# Mutating a nanobody against a HicB family antitoxin

The nanobody covers a patch of strands, loops and helix on its target, a HicB family antitoxin from Actinomycetes. Every binding effect described here is a prediction drawn from computed structures, and nothing is measured.

Target sequence: MSKAVGTPRLADRFSYSVSYSTDDGSFVATVAEFPSLSWIAEERRAAEDGLVAVVEEVLLDMEHSGESVPQPFGERVFSGKFNLRLPTSLHRELALRAEREHQSLNTVVVSLLSRRT

Starting nanobody: QVQLQESGGGLVQAGGSLRLSCAASGRTDSISAVGWFRQAPGKEREFVATIWWNYGLAYYTDSVKGRFTISRDNAKNTVYLQMNSLKPDDTAVYYCAAPDYFGPKYYSPSLYDYWGQGTQVTVSS

This is the structural model for those sequences.
């Protein structure tokens, strides 16, 4: 269990990911809350640190423009409940699967979504 | 795959203005940034300006700051370069370009993976 001391800068609180791209021979950082932002660099730390710096600049530009800044995903409250509308044929297929597997419709849907995420 | 096409080049007197357009097509949902480069006869392609596709943050080479403005209209998948107070030294073929991923070498043509065919800008004295 980590202990947080003070509140980090807003830019540090977003959902960063860094992965290696074999095609580019380099590390690519992305951030979930800012689609299409990326930063490529030869070292993993440089990719992440560079992207954090870009996010800081974007946040300042948003404030100057009066745009709303995104809330970090880790700070959002998610109940886990929402309404879903489906094509009737898909609903029937899920219901039939639930019957065959002796599981609730909800359980079947959650299981299928978990495999793809 | 992204395709880029420049337009808006032409002949203009010193002190005049032109607006270049870079229309993007293909997999435009993967575009991170669009930049402008220029190449004068006998010289290497040099950085002019670049802008983040979705966020409006822009970078300029020093010689065009205050005179050129890069902007985007994502509804039209188009990036613009407004060029004011043009000088004969601005004469060049202007290219737009896009990288797969943006990074600290944004001023270098080597970062950019997709290129337009170029549009000629000629500034007469």
């Amino acid at each position: 269990m980590s202990k947080a001391v003070g509140t980090p800068r807003l830019a540090d609180r977003f959902s960063y990911s860094v992965s290696y791209s074999t095609d580019d021979g380099s590390f690519v950082a992305t951030v979930a809350e800012f689609p299409s932002l990326s930063w490529i660099a030869e070292e993993r730390r440089a990719a992440e640190d560079g992207l954090v710096a870009v996010v800081e600049e974007v946040l300042l530009d948003m404030e100057h423009s009066g745009e709303s800044v995104p809330q970090p995903f880790g700070e959002r409250v998610f109940s886990g409940k929402f309404n879903l509308r489906l094509p009737t044929s898909l609903h029937r297929e899920l219901a039939l699967r639930a019957e065959r597997e002796h599981q609730s419709l909800n359980t079947v849907v959650v299981s299928l979504l978990s495999r793809r995420t | 795959q992204v395709q880029l096409q420049e337009s808006g080049g032409g002949l203009v007197q010193a002190g005049g203005s032109l607006r270049l357009s870079c229309a993007a097509s293909g997999r435009t949902d993967s575009i991170s940034a669009v930049g402008w480069f220029r190449q004068a006869p006998g010289k290497e392609r040099e950085f002019v300006a670049t802008i983040w596709w979705n966020y409006g943050l822009a970078y300029y080479t020093d010689s065009v700051k205050g005179r050129f403005t890069i902007s985007r209209d994502n509804a039209k998948n188009t990036v613009y370069l407004q060029m004011n107070s043009l000088k004969p030294d601005d004469t060049a073929v202007y290219y737009c370009a896009a990288p797969d991923y943006f990074g600290p070498k944004y001023y270098s043509p080597s970062l950019y993976d997709y290129w337009g065919q170029g549009t000629q800008v000629t500034v007469s004295s």

Numbering runs sequentially along each chain and follows no antibody scheme. At the start, the binder's CDR2 loop rests W52 against target L37, W39 and V54, while its CDR3 runs beside the strand carrying target W39 and I40. Each candidate is compared with the parent sequence, meaning the best design so far.

## I31L and G103A

Problem: Would dropping I31L with G103A from the panel mean missing a better binder?

Solution: No, drop it; predicted binding declines. In the parent sequence, I31 in CDR1 grazes target S36, and G103 in CDR3 grazes target W39 and I40. The candidate cannot be placed reliably. Alanine's added methyl may crowd the strand, but the mutations' effects cannot be separated.

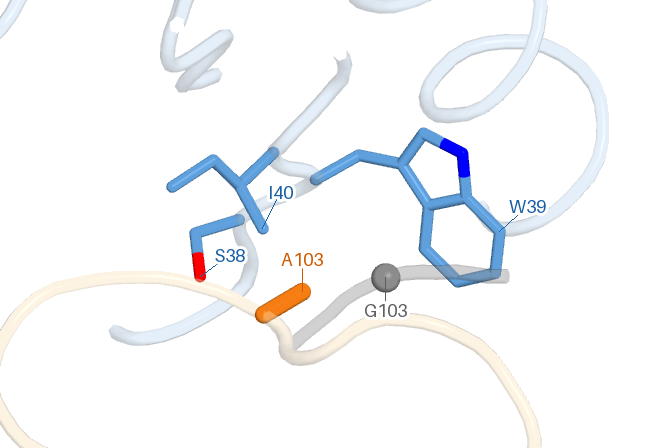
G103A is overlaid on the parent's pose, with the old residue in gray, the new one in orange, and target S38, W39 and I40 in blue. These views use one predicted model apiece and draw its polar contacts as dashes; the discussion ignores those that don't recur across predictions.

## Y101M

Problem: What would you expect if Y101M were applied to the binder?

Solution: Expect weaker binding, so the parent sequence stays. Y101 in CDR3 lies against target D24, V28 and I40, whereas the methionine candidate has no dependable pose. This partly polar site may be poorly served by a wholly nonpolar side chain.

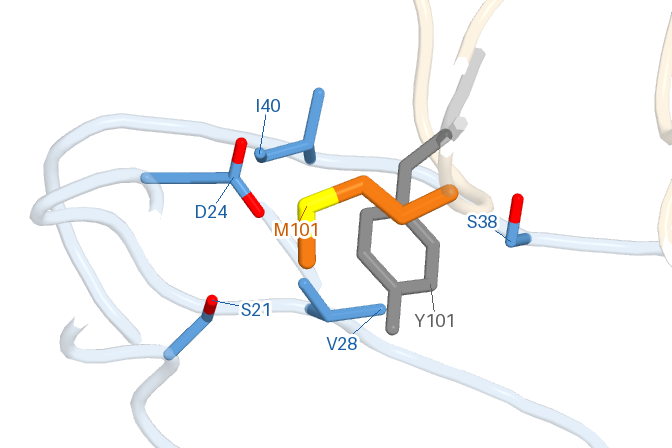
Y101M is overlaid on the parent's pose near target D24, V28, S38 and I40.

## F102L

Problem: Would F102L hurt the binder's grip on the target?

Solution: No, it greatly improves predicted binding and joins the parent sequence. Like phenylalanine, leucine at this CDR3 position rests on target W39 and makes a backbone hydrogen bond with target I40. Its backbone bond to target S38 disappears, as does the bond from binder Y55 to the backbone of target F34. These contacts do not explain the gain, though the smaller hydrophobic side chain may fit the tryptophan more comfortably.

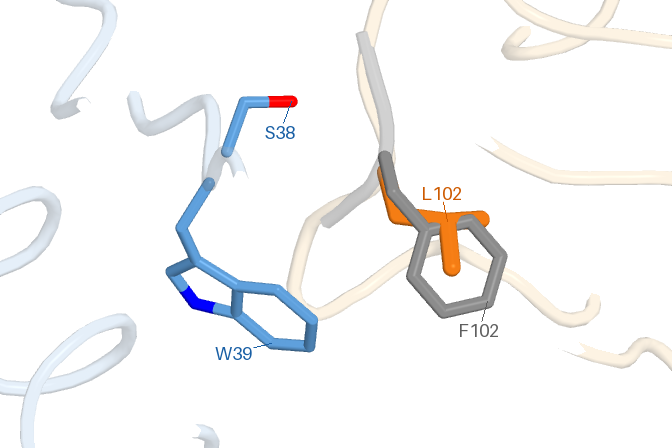
F102L is shown beside target S38 and W39.

## Y55R and L102E

Problem: If Y55R with L102E were left out, would a better binder be lost?

Solution: No, predicted binding falls sharply. Y55 in CDR2 nestles among target F34, P35, L37, V58 and M62 and hydrogen-bonds to the P35 backbone, while binder L102 leans on target W39. The candidate has no reliable pose. Both mutations bring charge to largely nonpolar surfaces, so either could be responsible.

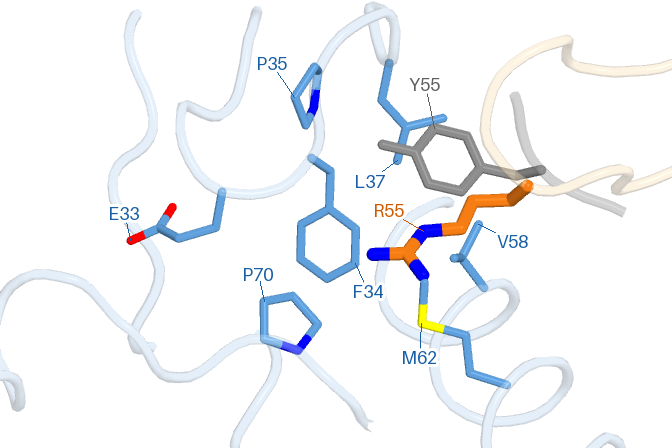
Y55R is overlaid on the parent's pose among target F34, P35, L37, V58 and M62.

## I31V

Problem: How would you expect I31V to fare against the target?

Solution: Expect roughly unchanged binding, and the parent sequence keeps isoleucine. Binder I31 only brushes target S36, and the shorter valine makes no lasting contact. That touch from CDR1 seems to contribute little.

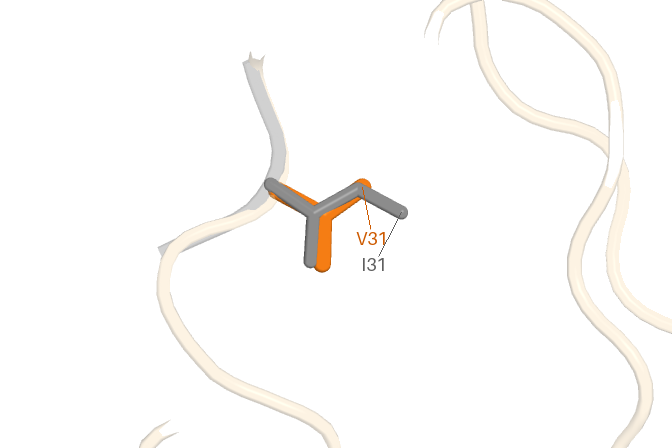
I31V is shown with no target residue near enough to draw.

## G56A

Problem: Would G56A loosen the binder's hold?

Solution: No, predicted binding holds about steady, and the mutation is not carried forward. Glycine and alanine at this CDR2 position both just skim target D61. There appears to be room for a methyl group but little for it to do.

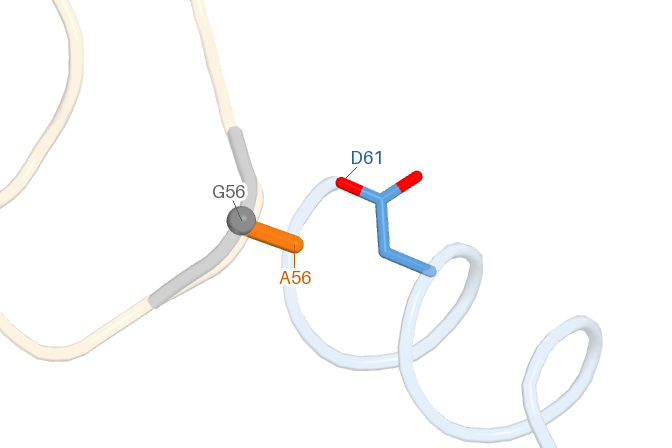
G56A is shown beside target D61.

## Y55N and Y59F

Problem: Would setting aside Y55N with Y59F mean overlooking a better binder?

Solution: No, set it aside; computed binding is far weaker. Binder Y55 spreads across the target's nonpolar patch around L37 and V58, while Y59, also in CDR2, now only grazes target W39 and V54. No trustworthy pose emerges for the candidate. Small, polar asparagine probably cannot replace the ring's packing, although losing the Y59 hydroxyl may also matter.

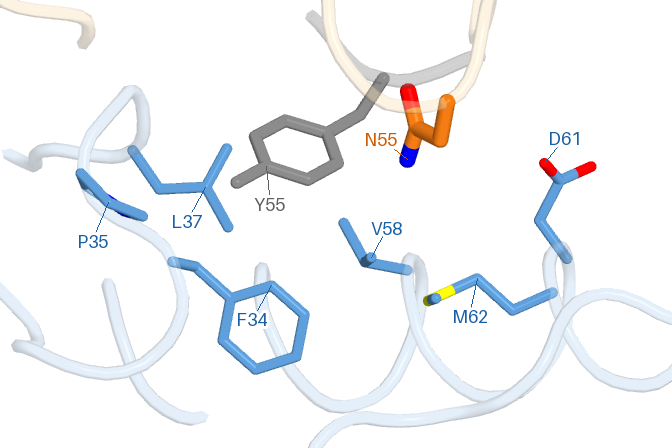
Y55N is shown among target F34, P35, L37, V58 and M62.

## G103D and P104R

Problem: What would you expect from G103D together with P104R?

Solution: Expect much weaker binding, which leaves the parent sequence in place. In CDR3, G103 lightly touches target W39 and I40, and P104 sits against that tryptophan. The candidate cannot be positioned with confidence. Larger, charged residues might crowd the strand or reshape the loop, but neither mutation is tested alone.

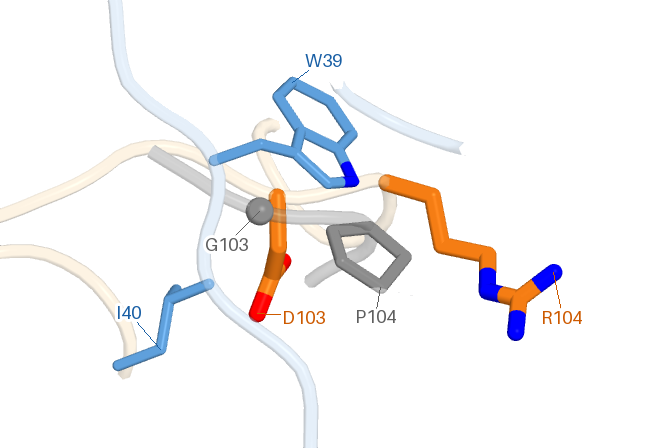
G103D and P104R are shown beside target W39 and I40.

## D100R

Problem: Would D100R weaken the binder's grip?

Solution: No, it strengthens predicted binding and enters the parent sequence. D100 in CDR3 holds a negative charge close to another, D24 on a target loop. Arginine forms a salt bridge with that aspartate. Turning repulsion into attraction probably outweighs the accompanying loss of packing between binder Y101 and target S38.

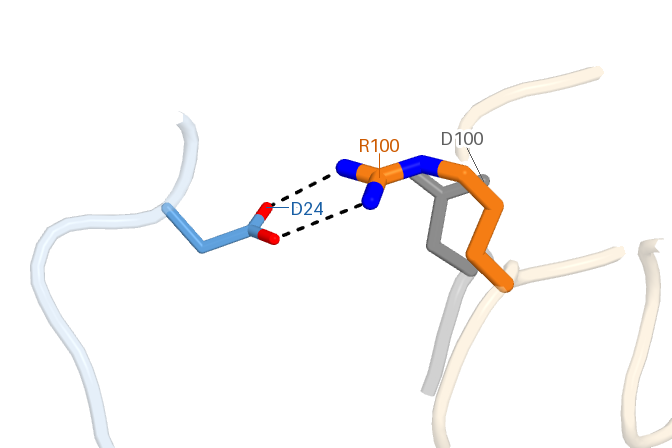
D100R is shown beside target D24.

## Y101R and P104D

Problem: Would dropping Y101R with P104D mean missing a better binder?

Solution: Yes, keep it; predicted binding improves, and this candidate becomes the parent sequence. Binder R101 retains tyrosine's contacts with target V28 and I40, and adds packing and a hydrogen bond at target S38. Arginine's long stem and polar tip plausibly suit this mixed surface.

Binder D104 trades proline's packing against target W39 for a hydrogen bond to it, and pairs backbone to backbone with target I40. Unlike proline, aspartate has a backbone NH to offer a strand. Elsewhere, binder Y59 settles against target W39, while binder Y55 loses its contacts with target P35 and M62. Neither mutation can be credited alone.

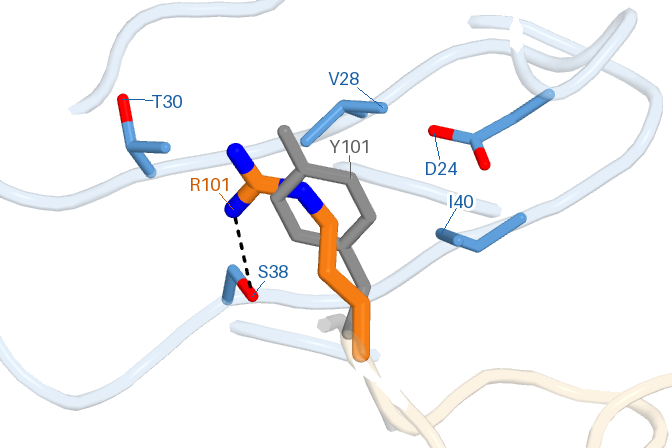
Y101R is shown among target D24, V28, T30, S38 and I40.

## R101W

Problem: What would you expect if the binder carried R101W?

Solution: Expect weaker binding, so arginine stays. Tryptophan still lies against target V28, S38 and I40, but hydrogen-bonds to target D24 in place of S38. The contacts alone do not settle why this is worse. Losing the S38 bond, or the positive charge near D24, may contribute.

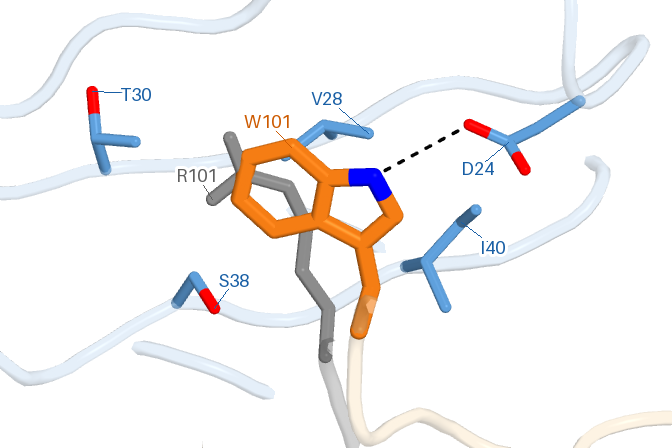
R101W is shown among target D24, V28, T30, S38 and I40.

## Y59F and L102M

Problem: Would Y59F with L102M hurt the binder's hold on the target?

Solution: Yes, modelled binding weakens, and neither mutation is kept. Both binder positions still press on target W39, and M102 preserves the backbone bond with target I40. Binder R101, however, stops packing against target S38. Such similar contacts explain little; the missing hydroxyl or methionine's greater flexibility could be the cost.

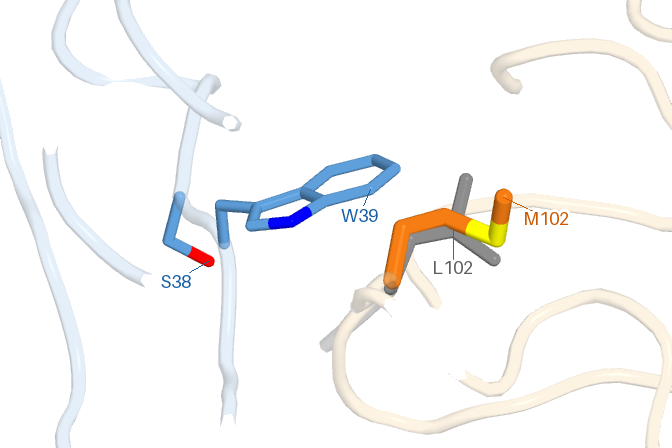
L102M is shown beside target S38 and W39.

## Y55D

Problem: Would removing Y55D from the panel cost a better binder?

Solution: No, drop it; binding is predicted to decline. Binder Y55 reaches target L37 on a loop and V58 on a helix, whereas aspartate reaches only V58. A short, charged side chain seems ill suited to spanning these hydrophobic residues.

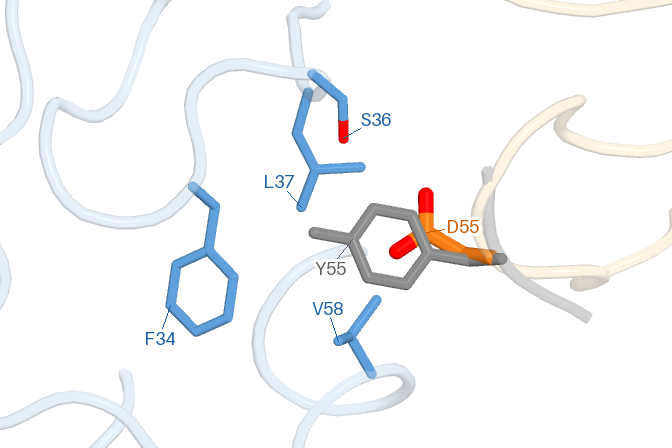
Y55D is shown near target F34, S36, L37 and V58.

## R101N

Problem: How would you expect binding to respond to R101N?

Solution: Expect it to weaken, so the parent sequence is unchanged. Asparagine keeps the hydrogen bond to target S38 and the contact with I40, but loses arginine's packing against V28 and S38. The hydrogen bond is apparently not enough, and reach or positive charge may also count.

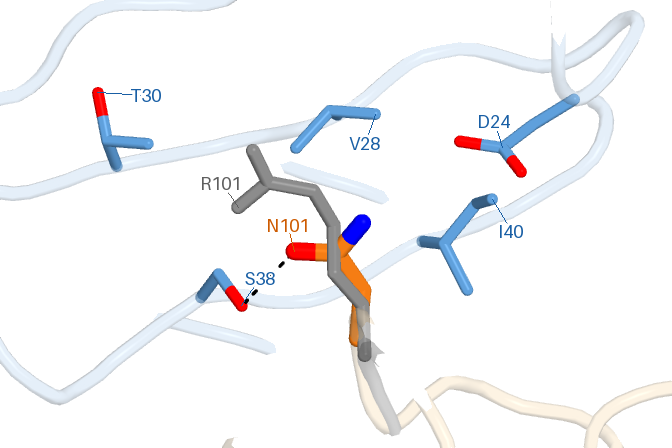
R101N is shown among target D24, V28, T30, S38 and I40.

## G103L

Problem: Would G103L hurt the binder's grip?

Solution: Yes, predicted binding drops steeply, and glycine stays. Binder G103 makes only glancing contact with target W39 and I40, yet with leucine no convincing pose is found. Every candidate replacing this glycine fares worse, suggesting that space is tight or that the loop needs glycine's backbone freedom.

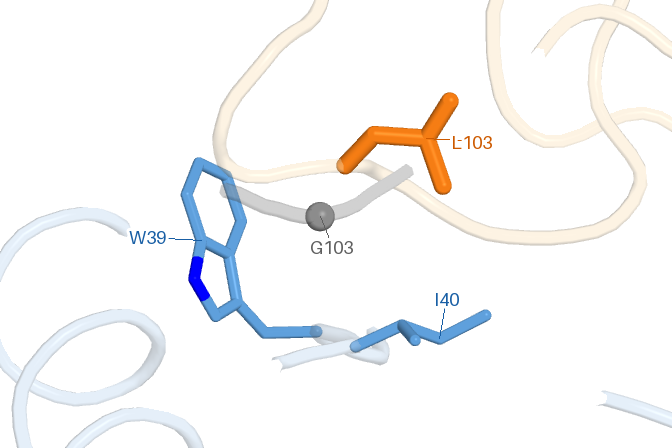
G103L is shown beside target W39 and I40.

## The resulting design and the target's preferences

The best design carries D100R, Y101R, F102L and P104D. It is predicted to bind far better than the starting nanobody, with moderate confidence in its modelled interface.

Final nanobody: QVQLQESGGGLVQAGGSLRLSCAASGRTDSISAVGWFRQAPGKEREFVATIWWNYGLAYYTDSVKGRFTISRDNAKNTVYLQMNSLKPDDTAVYYCAAPRRLGDKYYSPSLYDYWGQGTQVTVSS

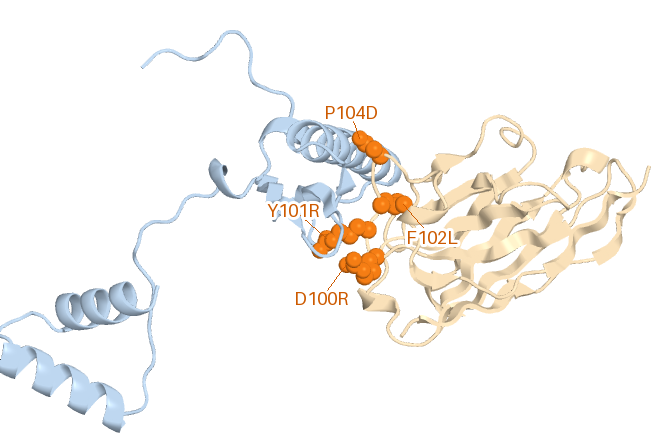
The final complex shows the target in pale blue and the binder in pale orange, with side chains that differ from the start as orange spheres.

The predictions favor a binder built around target W39 and I40. Binder W52, Y59, L102 and Y106 pack against the tryptophan, while L102 and D104 pair with the I40 backbone. Leucine is preferred over phenylalanine at binder position 102, and the long, polar-tipped R101 is favored in combination with the hydrogen-bonding D104. Positive side chains meet the target's acidic loop residues, with binder R100 bridging to D24 and the unmutated K105 to E42. In CDR2, the models favor keeping tyrosine's ring at 55 over target L37 and V58.

The predictions argue against bulk at binder position 103, negative charge at 100, charged or small polar residues at 55, and methionine, tryptophan or asparagine at 101. Glutamate or methionine at 102, phenylalanine at 59 and arginine at 104 also call for caution, although each appears only alongside another mutation.